Researcher: The target is a bacterial ABC transporter domain-containing protein: MSGFALPTPPDYEGALLLARDVTMRFGGVTAVSELTLAVPQGAIAGIIGPNGAGKTTVFNVLSGFYTPQEGDVIFAGKSIKGRKPYDICRLGMARTFQNIRLSRQMTVLENIMVGCHVRRHCPWWMAPLGLPRFYREEAEIARKGRLLAERVNLGDQLDEKAGSLPYGAQRRLEIARALATEPRLLLLDEPAAGMNPQESLDLMHFIGHIRDEFNLTILLIEHDMKVVMGVCQYIWVMEYGALIAQGDPESVRNNPVVIRAYLGEDVVVQHA

The starting nanobody is: EVQLVESGGGLVQAGGSLRLSCVASGIGYRPRNMAWYRQPPGNERDWVATIVRDRLYYADSVKGRFTVSRDNAKNTLYLQMNSLEPEDTATYYCWDIRKAIWGQGTLVTVSS

The predicted pose of the binder on its target:
């Protein structure tokens, strides 16, 4: 192989999401070390790395489940450090399932409506009181849910229980529920996990479609490099909580450090 | 704002040694996740070595001959190059993985 594409810097100016020098520790263990990443509006970008690389910790920091000890997270020009996950979701950052799994006994429509409740003003407990404002808002949520289901090709399955759907349709339903929160930025947590190659390809086409259809910015985490090569415009690679590479798909695919990290080849550990 | 400045390049005979330096400047900056690349004359830029925290990675072509180290007190990354060969002739660049920035480069020429 004669050379490879040079790493290219991301566009930090005007990024929709900017994590700046983020460090997250648990006791004496640093799970994420001095991470900087920037996702421009409209991009599909990815974070990859071996298991234990810190990818899930990054998503927990970005979505407000963890407050990092150092650094900042800036979303749409505003710091979100210290904000609660619900408030961050209302600001326009949605994340698939990690907090809310599909309710297998609920219908497709009912699962989507769970996501719509992020925008609700009336608490759910007002339903037993029979208040007219609650029922008008419920009817509107149901209408939005039906429309969203059609836009993600679940319109013919509204009344089916989520548990009876084929695996690929269950994955689309998880994404649809996140879309129901009306996000600007969608975080996808290993969306292709457990899929065969054809299912992964179909999902990648779906992800591209929803980015365009909903004018989204998407950041995903995956362990499989093939998945991210087909859909992402920019990739960050992590190992043991630290960034080891970044760039466009071509530069990352051909980077020997990345290849060695995934193959588990010998490395030299420097004594402090 | 971080700036990287490489130095230590020059002309050396085959079998000789050189030590390259990459000095980083910037408020609060510490050189942690860094890489060395090289661009041979008329060719594409090739990876040489990477240091991430305490882990070191080397290209097969330089393993055993080149050593990466750093001095955190001086914010400096080093590349010790031993047993140099004419094929090592290139402009050498440091790369900050976290900040995604390049240095200006330093030329190394190995004569036969």
């Amino acid at each position: 192989m004669s050379g490879f594409a040079l790493p290219t810097p991301p566009d930090y100016e005007g990024a929709l999401l900017l994590a700046r020098d983020v460090t997250m520790r648990f006791g004496g263990v640093t799970a994420v070390s001095e991470l900087t990443l920037a996702v421009p509006q409209g991009a599909i970008a990815g974070i990859i790395g071996p298991n234990g690389a810190g990818k899930t910790t990054v998503f927990n920091v970005l979505s407000g489940f963890y407050t990092p000890q150092e650094g900042d997270v800036i979303f749409a020009g505003k710091s979100i450090k210290g904000r609660k996950p619900y408030d961050i979701c209302r600001l326009g950052m949605a994340r698939t399932f990690q907090n809310i799994r599909l309710s297998r006994q609920m219908t497709v429509l009912e699962n989507i409506m769970v996501g719509c409740h992020v925008r609700r003003h009336c608490p759910w407990w007002m339903a037993p009181l029979g208040l007219p404002r609650f029922y008008r808002e419920e009817a509107e949520i149901a209408r939005k849910g039906r429309l969203l289901a059609e836009r993600v090709n679940l319109g013919d399955q509204l009344d089916e229980k989520a548990g009876s759907l084929p695996y690929g349709a269950q994955r689309r339903l998880e994404i649809a529920r996140a879309l129901a929160t009306e996000p600007r930025l969608l975080l996808l947590d290993e969306p292709a996990a457990g899929m065969n190659p054809q299912e992964s390809l179909d999902l990648m086409h779906f992800i591209g479609h929803i980015r365009d259809e909903f004018n989204l910015t998407i950041l995903l985490i995956e362990h499989d490099m093939k998945v991210v090569m087909g859909v992402c415009q920019y990739i960050w690679v992590m190992e043991y909580g630290a960034l080891i590479a970044q760039g466009d798909p071509e530069s990352v695919r051909n980077n020997p450090v990345v290849i060695r990290a995934y193959l588990g080849e010998d490395v030299v550990v420097q004594h402090a | 704002e971080v700036q990287l400045v490489e130095s230590g390049g020059g002309l050396v005979q085959a079998g000789g040694s050189l030590r390259l330096s990459c000095v980083a400047s910037g408020i609060g900056y510490r050189p942690r996740n860094m890489a060395w690349y090289r661009q041979p004359p008329g060719n594409e830029r090739d990876w040489v070595a990477t240091i991430v925290r305490d882990r070191l990675y080397y290209a097969d072509s330089v393993k055993g001959r080149f050593t990466v180290s750093r001095d955190n007190a001086k914010n400096t990354l080093y590349l010790q190059m031993n047993s140099l060969e004419p094929e090592d002739t290139a402009t050498y660049y440091c790369w900050d993985i976290r900040k995604a920035i390049w240095g200006q480069g330093t030329l190394v020429t190995v004569s036969s």

How does it sit?

Modeller: Structures and binding outcomes here are all computed, not measured. With both chains numbered sequentially, the binder's CDR3 meets target D21 and the L243–Q246 strand. CDR2 reaches target E239 and the V267–Q270 tail, while the framework covers the target's N-terminal loop and P256–R260 helix.

Researcher: What about R53->Y, W95->S, I97->L and K99->Y? In that order, the old residues touch the target's Y240 backbone, P7, L243–Q246 and D21.

Modeller: This variant ranks better and becomes the template, the design to beat. Y53 lies against target S33 and A242 and hydrogen-bonds to E34; Y99 reaches Y12, D21 and T36. S95 and L97 lose nonpolar contacts, so the tyrosines may outweigh those losses.

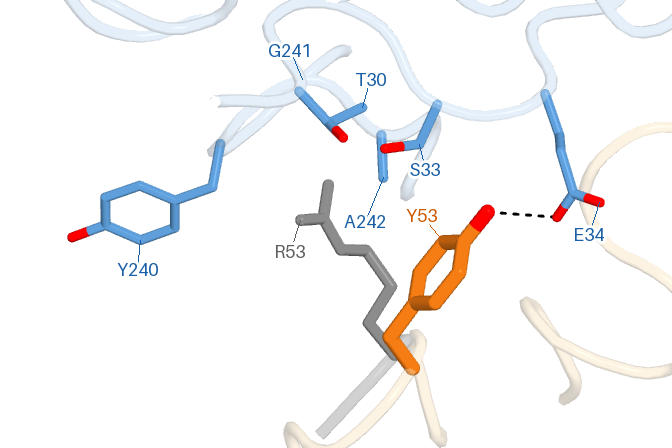
R53->Y near target S33, E34 and A242, with the old side chain gray, the new orange and the target blue. Throughout, dashed lines are the polar contacts of just the one model drawn; the description keeps to bonds found in a majority of the models.

Researcher: And R32->G with Y99->N? R32 forms a salt bridge with target E34, and Y99 has those new contacts.

Modeller: It ranks far worse, with no reliable placement. Losing both a charge pair and a ring may be too much.

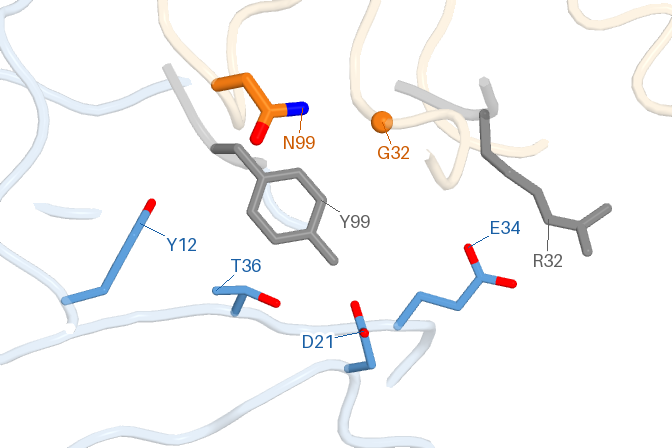
R32->G and Y99->N near target D21, E34 and T36.

Researcher: Take V52->F, L56->G, S95->G and R98->K. V52 touches target I244, L56 meets V268 and Q270, S95 grazes L6, and R98 pairs with D21 and E34.

Modeller: The variant ranks far worse and has no dependable binding mode. No single substitution can be blamed.

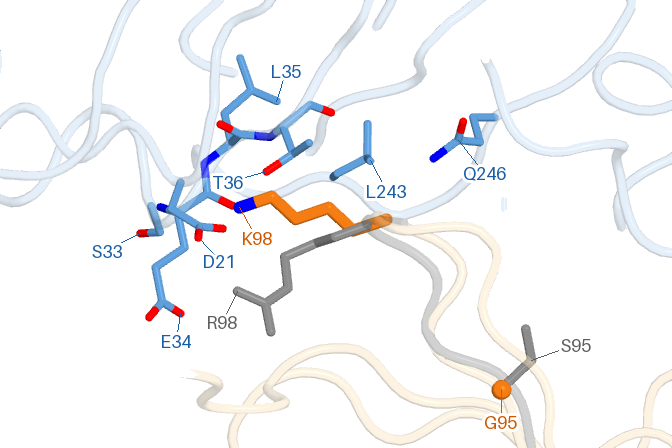
R98->K and S95->G overlaid on the template's pose near target D21 and E34.

Researcher: Y53->W and Y58->F? Y53 bonds to target E34, and Y58's backbone to R260.

Modeller: That ranks worse. F58 keeps its bond, but W53 lies against target T30 and S33, losing E34 and A242. The larger ring may fit poorly.

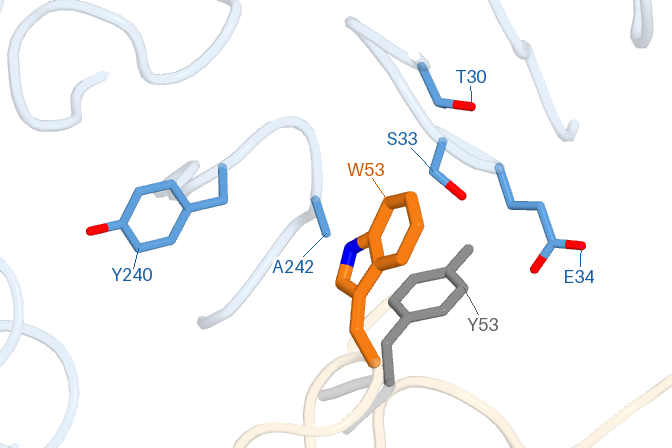
Y53->W near target T30, S33 and E34.

Researcher: D54 and L56 make backbone hydrogen bonds with target Q270 and V268. What of D54->T with L56->T?

Modeller: The pair ranks far worse, and its position is uncertain. Threonines may disturb the turn that presents this backbone to the tail.

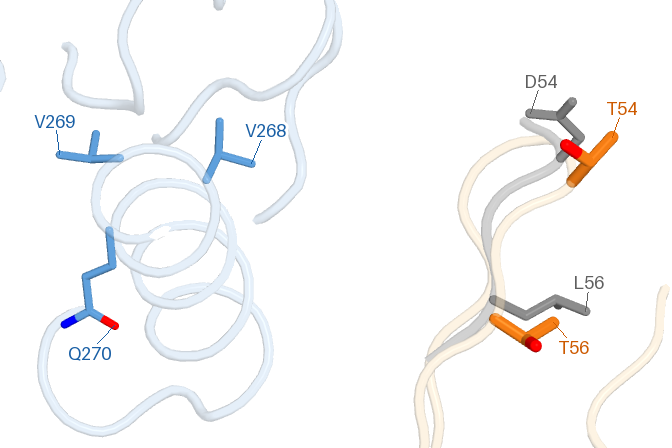
D54->T and L56->T beside target V268–Q270.

Researcher: Consider Y53->R, D54->E, S95->W and Y99->K. The old residues meet target E34, Q270, L6 and D21, respectively.

Modeller: This ranks worse. W95 regains target P7, E54 keeps the backbone bond, and K99 pairs with D21, but R53 returns to Y240. Losing the tyrosines' contacts plausibly costs more than W95 recovers.

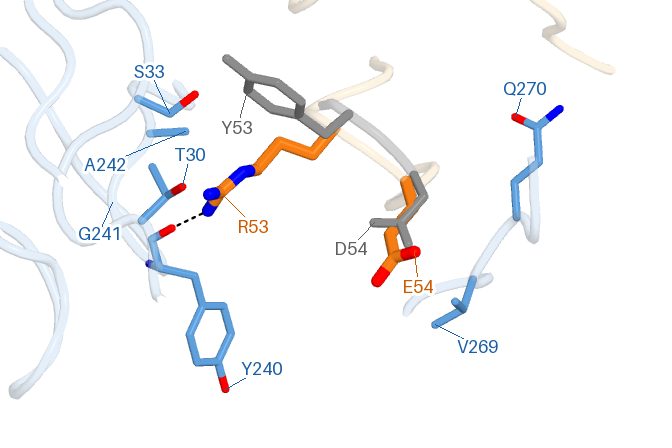
Y53->R and D54->E near target Y240 and Q270.

Researcher: L97->I and A100->V? L97's backbone bonds to target Q246, and A100 touches P9 and Q246.

Modeller: Together they rank far better, giving a new template. I97 again rests on target L243, I244 and A245, and V100 adds P7. Both branched side chains seem to fill nonpolar space, though their shares are unknown.

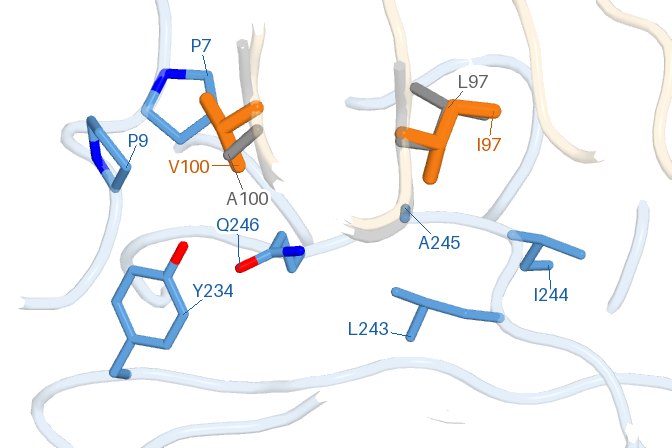
L97->I and A100->V near target P7, P9 and L243–Q246.

Researcher: How about Y53->F and Y58->M, where the tyrosines bond to target E34 and R260?

Modeller: The ranking is about level, so the template stays. F53 still contacts target S33, E34 and A242, and M58 keeps the backbone bond. Neither hydroxyl appears essential.

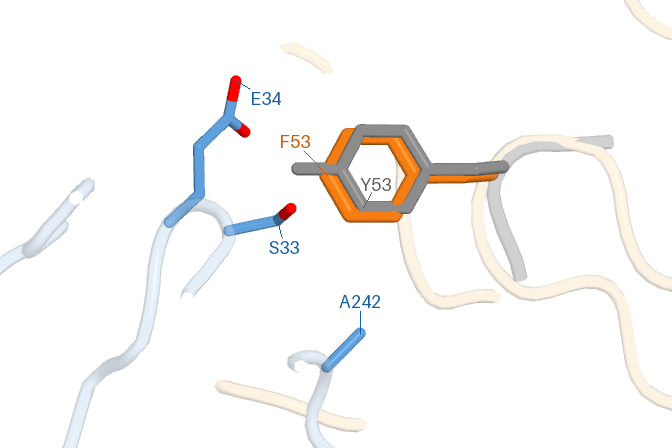
Y53->F near target S33, E34 and A242.

Researcher: And Y53->Q with Y57->F? Besides Y53's bond to target E34, Y57 bonds to E239 and touches V257 and V267.

Modeller: This one ranks far worse. Q53 bonds to target S33, while F57 loses E239 and contacts D266 instead. Binder N33 also loses its bond to target L243. Y57's hydroxyl may anchor the loop, but it is not changed alone.

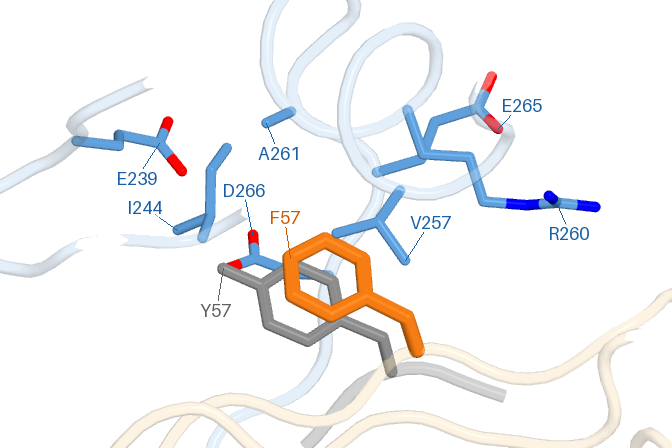
Y57->F near target E239, V257 and D266.

Researcher: D54->G and Y99->R? D54's backbone holds target Q270; Y99 bonds to D21 and touches T36.

Modeller: They rank worse. G54 preserves the backbone bond, but R99 only brushes target P9, Y12 and D21. A positive charge apparently does not replace the ring's fit.

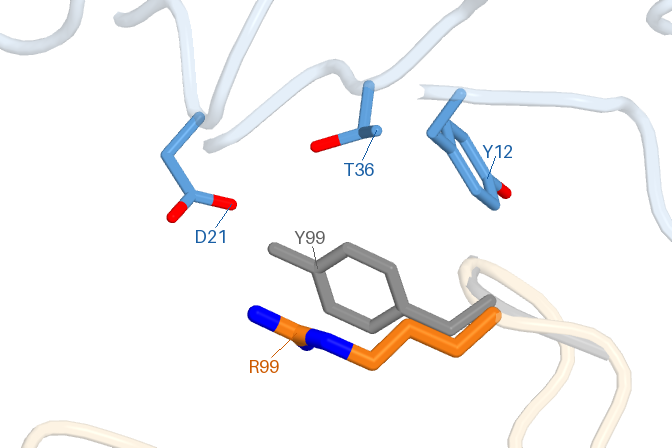
Y99->R near target Y12, D21 and T36.

Researcher: R55 and Y57 both hydrogen-bond to target E239, R55 to its backbone. What about R55->K with Y57->L?

Modeller: The variant ranks far worse. K55 keeps target Y240 and L57 skims V257 and V267, but neither holds E239, which likely matters.

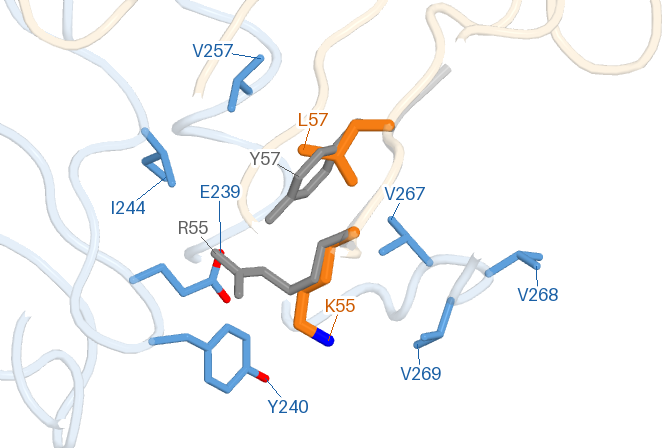
R55->K and Y57->L near target E239, Y240 and V257.

Researcher: N33->R and V52->F? Binder N33 bonds to the target's L243 backbone, and V52 rests on I244.

Modeller: It ranks far worse, without a trustworthy pose. Larger side chains probably crowd this strand.

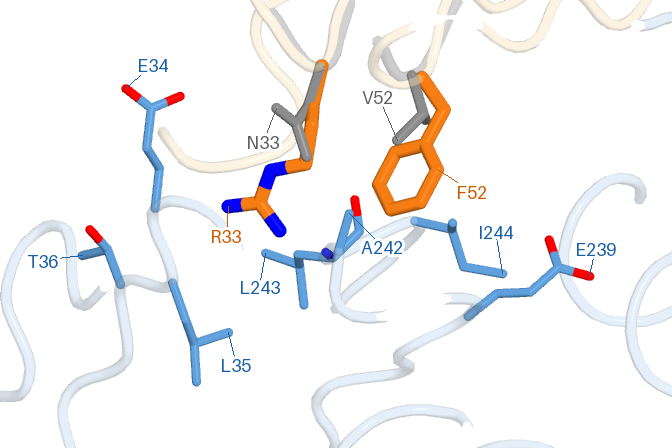
N33->R and V52->F overlaid on the template's pose near target L243 and I244.

Researcher: What about V52->Y and R55->N? V52 meets target I244, while R55 meets E239 and Y240.

Modeller: Again the variant ranks far worse and cannot be placed reliably. Every aromatic at 52 fares this way, suggesting limited room, though other substitutions always accompany it.

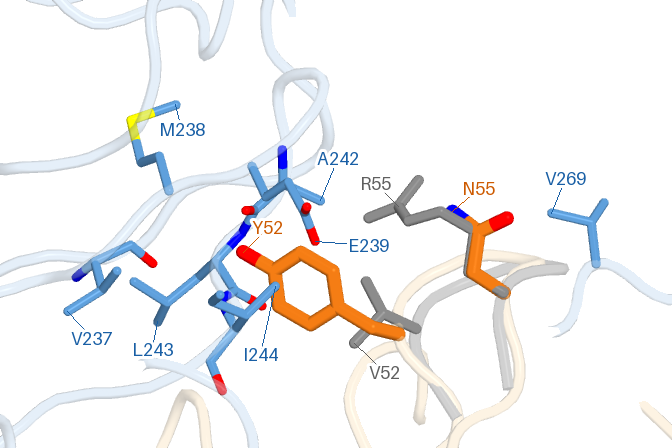
V52->Y and R55->N overlaid on the template's pose near target E239 and I244.

Researcher: S95->W and V100->L? S95 has no lasting contact, and V100 touches target P7, P9 and Q246.

Modeller: This ranks better and takes over as template. W95 covers target P7, and L100 adds T8. The proline-rich loop seems to suit broader nonpolar cover.

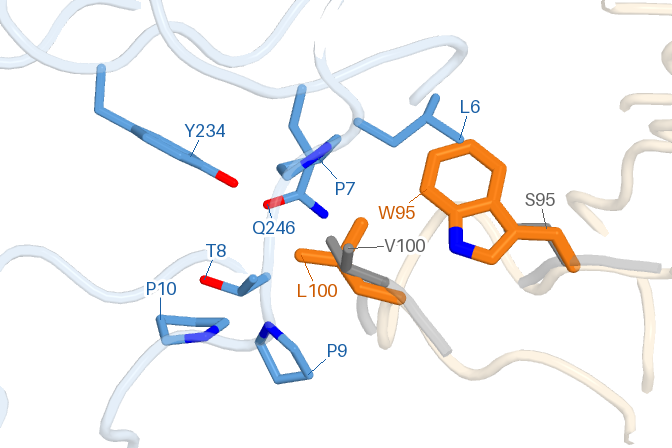
S95->W and V100->L along target L6–P10.

Researcher: I97->P and Y99->P? I97 lies along target L243–Q246, and Y99 meets Y12, D21 and T36.

Modeller: These rank far worse, leaving no convincing pose. Proline lacks a backbone NH and restricts loop shape, which could disrupt CDR3.

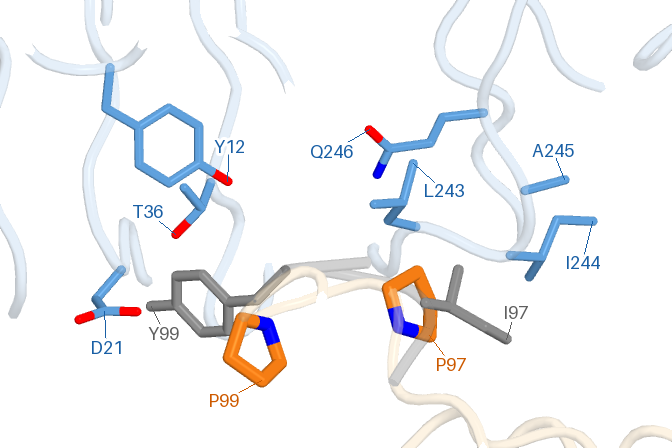
I97->P and Y99->P near target D21 and L243–Q246.

Researcher: And Y53->N with Y58->M? Y53 meets target S33, E34 and A242; Y58 bonds to R260.

Modeller: It ranks about the same, and the template is kept. Both new residues make only faint contact, while binder R55 gains a salt bridge to target D266. That might compensate, or these positions may simply be tolerant.

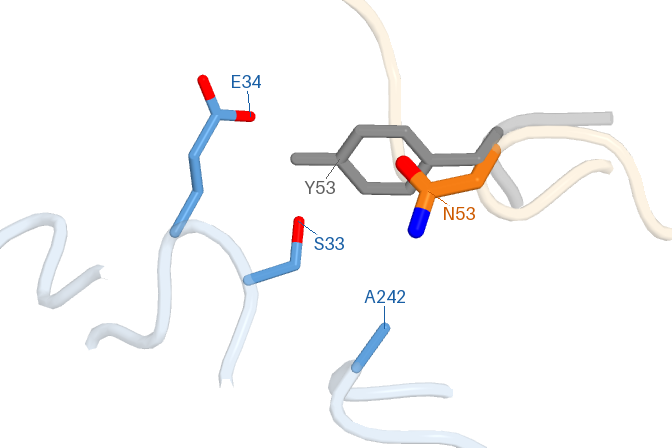
Y53->N near target S33, E34 and A242.

Researcher: R32->K and L56->F? R32 pairs with target E34, and L56 lies against V268 and Q270.

Modeller: The result ranks worse. K32 keeps the salt bridge and F56 the backbone bond, but side-chain contact with target V268 goes, as do some contacts elsewhere. The ring may suit the tail less well.

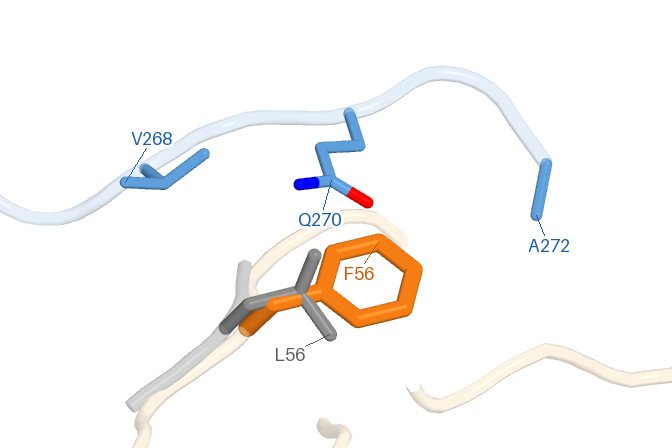
L56->F near target V268 and Q270.

Researcher: Which design comes out best?

Modeller: The template carrying R53->Y, K99->Y and A100->L relative to the start, with W95 and I97 restored. It ranks far better than the starting design and has a confidently predicted interface: EVQLVESGGGLVQAGGSLRLSCVASGIGYRPRNMAWYRQPPGNERDWVATIVYDRLYYADSVKGRFTVSRDNAKNTLYLQMNSLEPEDTATYYCWDIRYLIWGQGTLVTVSS

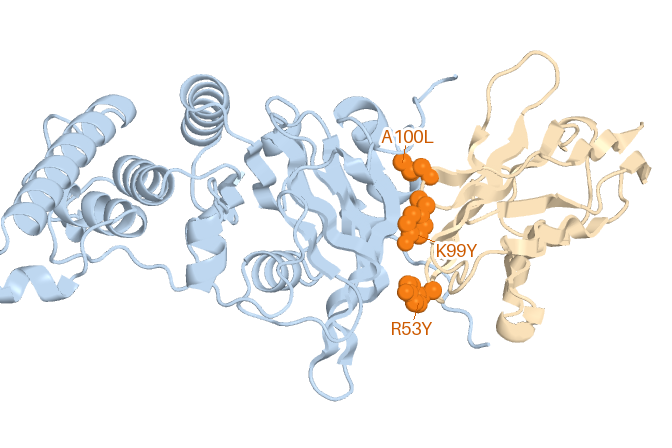
The final complex, with the target pale blue, the binder pale orange and side chains differing from the start as orange spheres.

Researcher: What does this target want from a binder?

Modeller: The predictions favor nonpolar cover from CDR3: isoleucine at 97 on the target's L243–A245 stretch, with tryptophan at 95 and leucine at 100 over its N-terminal prolines. Tyrosine at 99 suits target D21 and T36. In CDR2, they favor a small residue at 52, R55 and Y57 holding target E239, and a backbone at 54 and 56 that pairs with the tail. Binder R32, N33 and R98 supply polar contacts worth keeping, while 53 and 58 allow some variety.

They disfavor bulk at 33 and 52, prolines at 97 and 99, paired threonines at 54 and 56, and losing the bonds to target E239. Because substitutions come in groups, each single-position preference remains an inference.